Student: The target is a putative bacterial pre-16S rRNA nuclease: MYDTSVDPRSLRSIVHRRRGAAFDYGTKRIGWAVCDEYHVTITPKGMFDRRSPSLWEEILQALDQERIGFCLVGVPLRDDGTIPPVTFEIDRFSRELEERSGRPVILVDESFSSRRAVATMLEIGDRRSTRRRRGRTDEIAAALILRDFLEDAG

The starting design is a 90-residue minibinder: MTKNEYIKNFLQIMYIFNGFSEKELAEEYEELKKIDLKSILKEIEKEKKKLKKEYEKNPDSYSPLEKTRFLGYKLALKKLKKSLKKEIKK

How does it sit?

Tutor: Binder helix 1 lies against target T82, I83, T87, F88 and D91. Helix 4 runs from the target's V105–L107 strand and neighboring helix to its L77–G81 loop. All structures and binding outcomes here are computed, not measured. Each mutant is compared with the template, the best design so far.

Student: Does A76T improve affinity?

Tutor: No, predicted affinity is steady. Alanine grazes target G81 and I83, while threonine rests against G81 without evident benefit. The template keeps alanine.

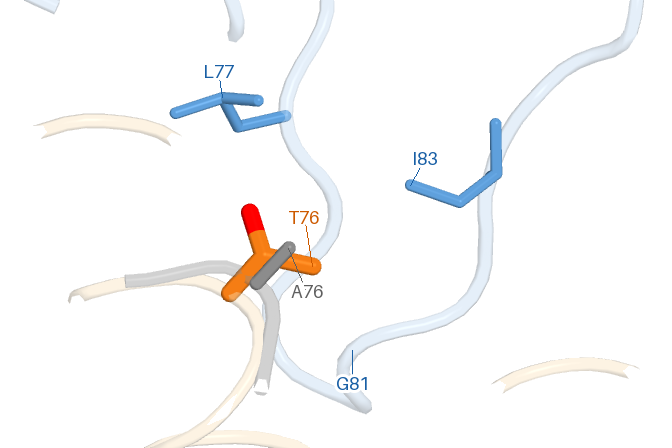
A76T near target L77, G81 and I83, with the old side chain gray, the new one orange and target residues blue. These views use one predicted model apiece and draw its polar contacts as dashes; the text counts only contacts that most of the models share.

Student: What is the expected outcome of I13T+S83E?

Tutor: Likely much impaired, with no reliable binding pose. Binder I13 normally meets target I83, and binder S83 brushes target D80. Threonine offers less hydrophobic surface and glutamate could repel the aspartate, so either may be responsible.

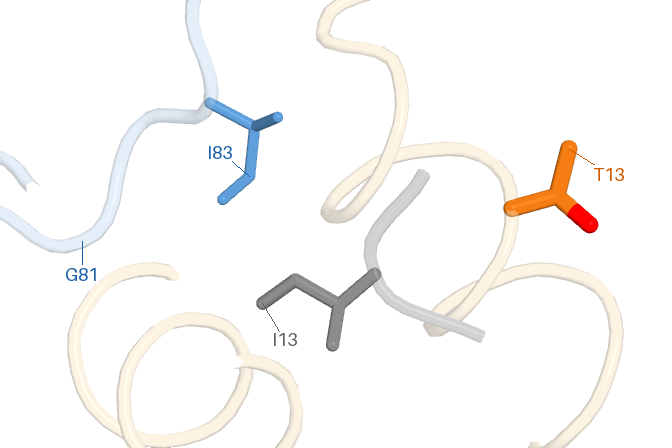
I13T laid onto the template's pose, near target G81 and I83.

Student: Does T68R bind less well than the template?

Tutor: Yes, far less well in the prediction, which cannot place it confidently. Threonine touches target L107 and hydrogen-bonds to its backbone. Long, charged arginine probably cannot reproduce that close fit.

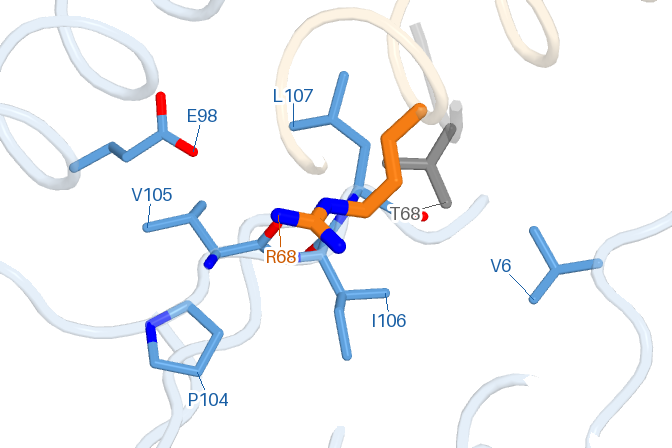
T68R laid onto the template's pose, beside target V105, I106 and L107.

Student: Does Q12W+L65K+S83H improve affinity?

Tutor: No, predicted affinity drops sharply, and the pose becomes uncertain. In the template, L65 nestles among target S94, R95, E98, V105 and L107, where burying lysine's charge could be costly. But bulkier residues also replace Q12 at target F88 and S83 near target D80, so the blame is unclear.

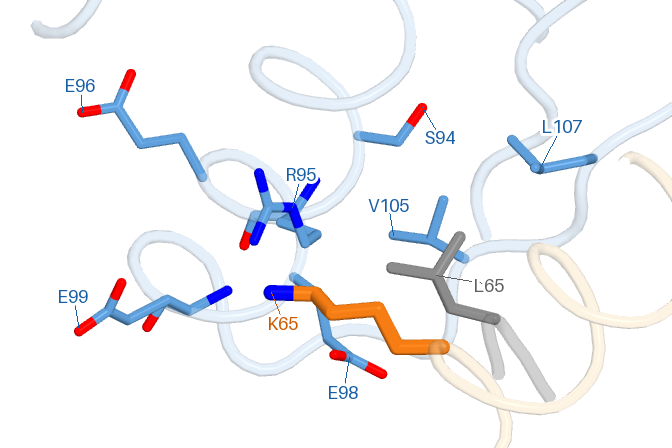
L65K laid onto the template's pose, among target S94, R95, E98, V105 and L107.

Student: What should we expect from I16L+K67I?

Tutor: Binding likely improves, making this the template. Leucine keeps isoleucine's contacts with target T87, F88 and D91, and neither residue at 67 touches the target consistently. Leucine may fit better or favor the helix, but the contacts don't explain the gain.

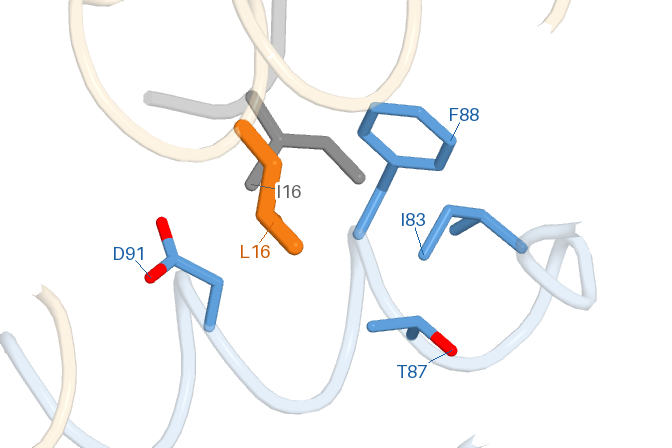
I16L beside target I83, T87, F88 and D91.

Student: Does I13M+L16Y+I67L bind less well?

Tutor: Yes, it is predicted to bind less well. M13 still meets target I83, Y16 still meets target T87, F88 and D91, and L67 now skims target V6, S10 and L11. Tyrosine may be too bulky, though these contacts identify no culprit.

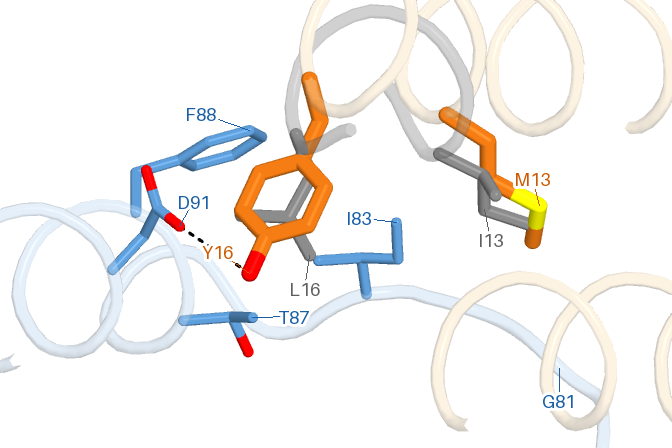
L16Y and I13M near target I83, T87, F88 and D91.

Student: Does Q12M+K74Q+K79A raise affinity?

Tutor: Yes, predicted affinity improves, and the template takes all three changes. Glutamine at 12 lies against target F88, while methionine also reaches target I83, plausibly a better hydrophobic match. Position 74 has no lasting target contact either way. Alanine at 79 gives up lysine's salt bridge to target D79 and only grazes that loop. Meanwhile, binder Y73 gains a hydrogen bond to target D91. No single change can take the credit.

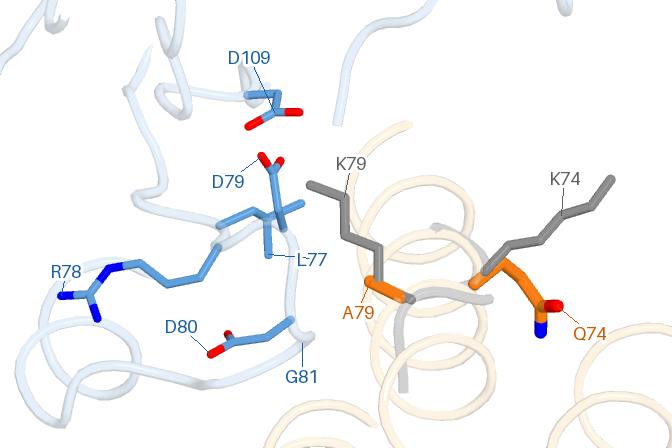
K79A and K74Q with target L77 through G81 and D109.

Student: What is the expected outcome of R69P?

Tutor: Likely severely impaired, with no trustworthy pose. Arginine forms a salt bridge with target D91 and leans on target L107, despite the like charge of target R95 nearby. Proline cannot form that bridge and probably distorts helix 4.

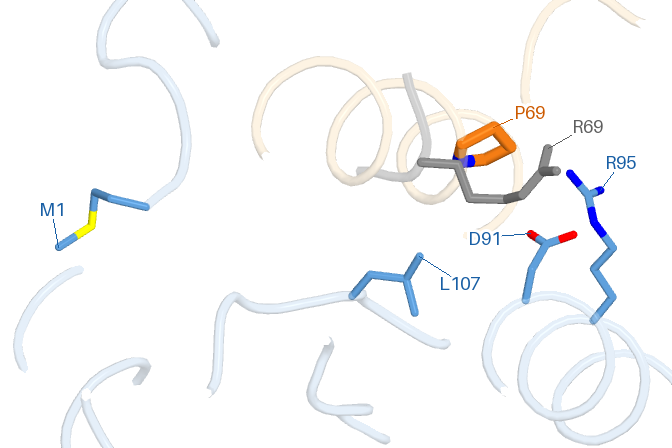
R69P near target D91, R95 and L107.

Student: Does A79T+S83N bind less well?

Tutor: Yes, predicted binding is weaker. Threonine presses on target D80 and G81, which alanine only brushes. Asparagine trades serine's packing against target D80 for a hydrogen bond to its backbone. Those new contacts may not repay the cost of placing two poorer helix formers here.

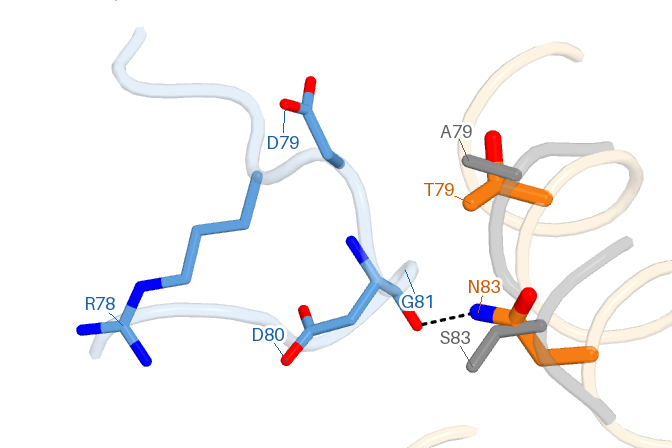
A79T and S83N beside target R78, D79, D80 and G81.

Student: Does Y73F+A79G improve affinity?

Tutor: No, predicted affinity drops. Phenylalanine lacks the hydroxyl that bonds to target D91 and loses steady target contact. Glycine, like alanine, only skims the target loop, but may loosen the binder helix. Either could account for the decline.

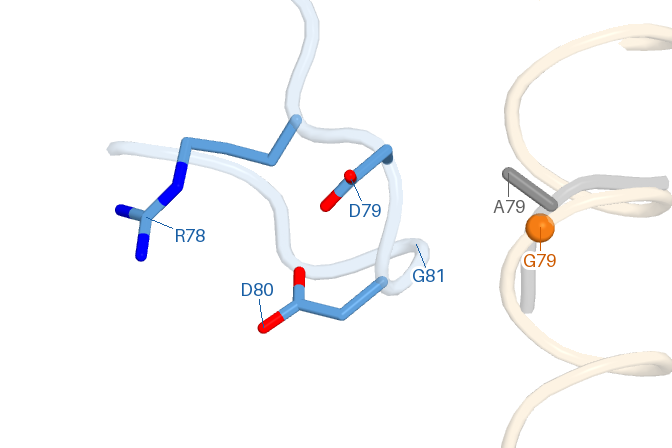
A79G beside target R78, D79, D80 and G81.

Student: What should we expect from N9R+L65I+R69P?

Tutor: Likely a large loss, with no dependable placement. R69P does that alone, so we learn little about replacing N9, which bonds to target I83's backbone, or L65, which sits by target V105 and L107.

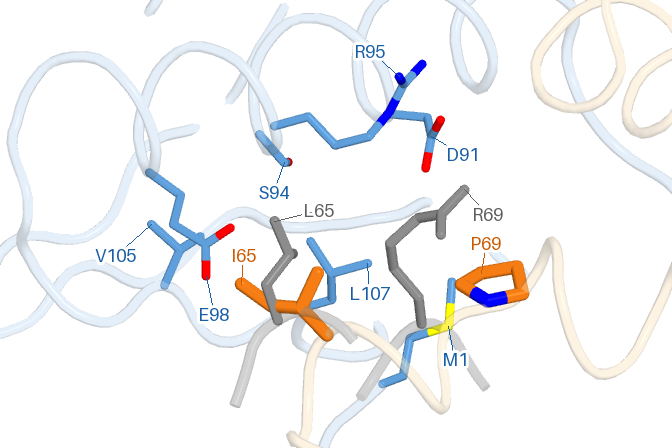
L65I and R69P laid onto the template's pose, near target D91, R95, V105 and L107.

Student: Does G72A bind less well?

Tutor: No, it is predicted to bind better and becomes the template. Glycine scarcely reaches target L77, whereas alanine's methyl rests on it. Binder T68 also gains contact with target I106. Alanine probably fills a small gap while steadying the helix.

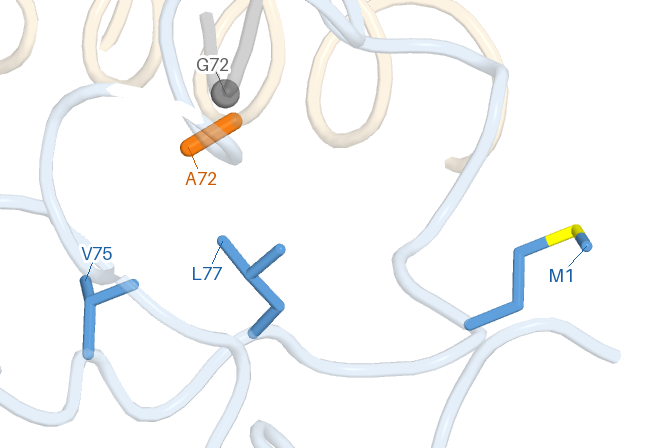
G72A near target V75 and L77.

Student: Does N9F+I13K improve affinity?

Tutor: No, predicted affinity falls steeply. Phenylalanine touches target T82 and I83 but loses asparagine's bond to the I83 backbone. Lysine keeps contact with target I83 and bonds to target G81's backbone, yet puts charge beside a hydrophobic residue. Binder A79 gains contact with target D79, while binder M1 and S83 lose theirs with target T82 and D80. The lost bond and the charge are both plausible causes.

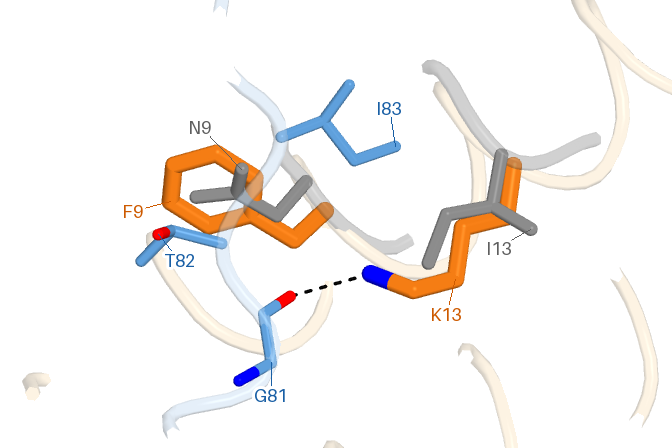
N9F and I13K beside target G81, T82 and I83.

Student: What is the expected outcome of T68I?

Tutor: Likely greatly impaired, with no convincing pose. Isoleucine is branched like threonine, but larger and without a hydroxyl. Together with T68R, this suggests that the site against target I106 and L107 needs a small side chain that can bond to the backbone.

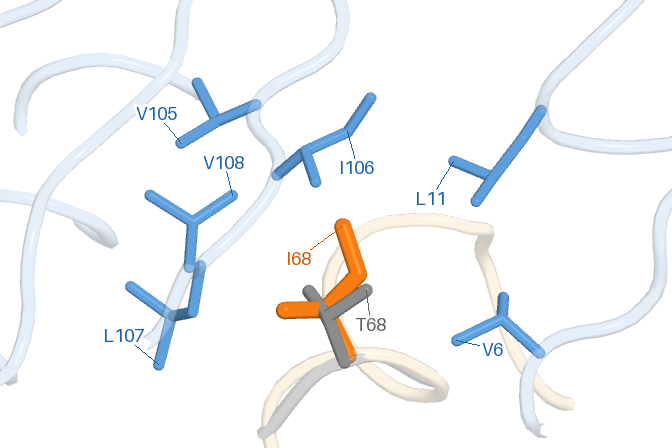
T68I laid onto the template's pose, beside target V105 through V108.

Student: Does M1I+M12E bind less well?

Tutor: Yes, much less well, by prediction. Position 1 leaves target T82 and just brushes target D80. Glutamate at 12 keeps target F88 but loses target I83. Binder N9 also loses its bond to that residue's backbone, although binder A79 gains contact with target D79. Charge probably suits this hydrophobic patch poorly, but M1I may contribute.

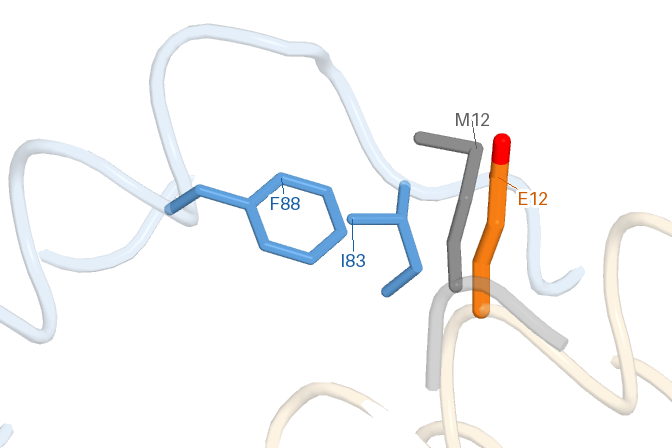
M12E beside target I83 and F88.

Student: Which design comes out best?

Tutor: The one carrying Q12M+I16L+K67I+G72A+K74Q+K79A. It is predicted to bind far better than the start, with a confidently modelled interface in which binder I67 now touches target V6.

Its sequence is: MTKNEYIKNFLMIMYLFNGFSEKELAEEYEELKKIDLKSILKEIEKEKKKLKKEYEKNPDSYSPLEITRFLAYQLALKALKKSLKKEIKK

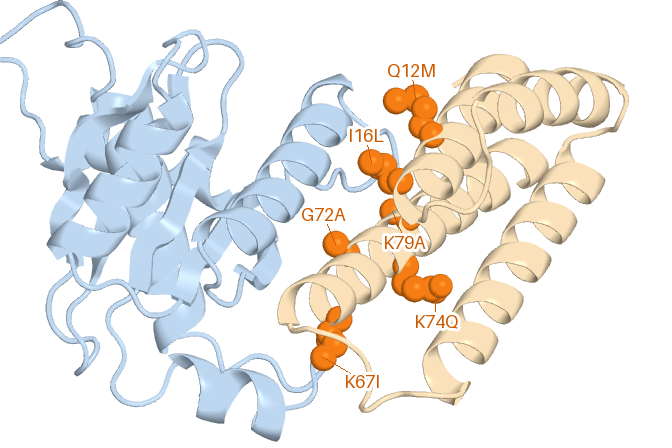
The final complex, with the target pale blue, the binder pale orange and side chains differing from the start as orange spheres.

Student: What does this target want from a binder?

Tutor: The predictions favor hydrophobic side chains at binder positions 12, 13 and 16 over target I83 and F88, with N9 bonding to the adjacent backbone. On helix 4, they favor leucine at 65 by target V105 and L107, threonine at 68 bonding to L107's backbone, and alanine at 72 against target L77. R69 and Y73 supply polar partners for target D91, and alanine suffices at 79.

The evidence is clearest for 68, 69 and 72, where single changes shift the outcome. The predictions argue against larger replacements for T68 and against proline at 69. More tentatively, they disfavor charge at 12, 13 or 65, tyrosine at 16, and giving up the hydrogen bonds of N9 and Y73.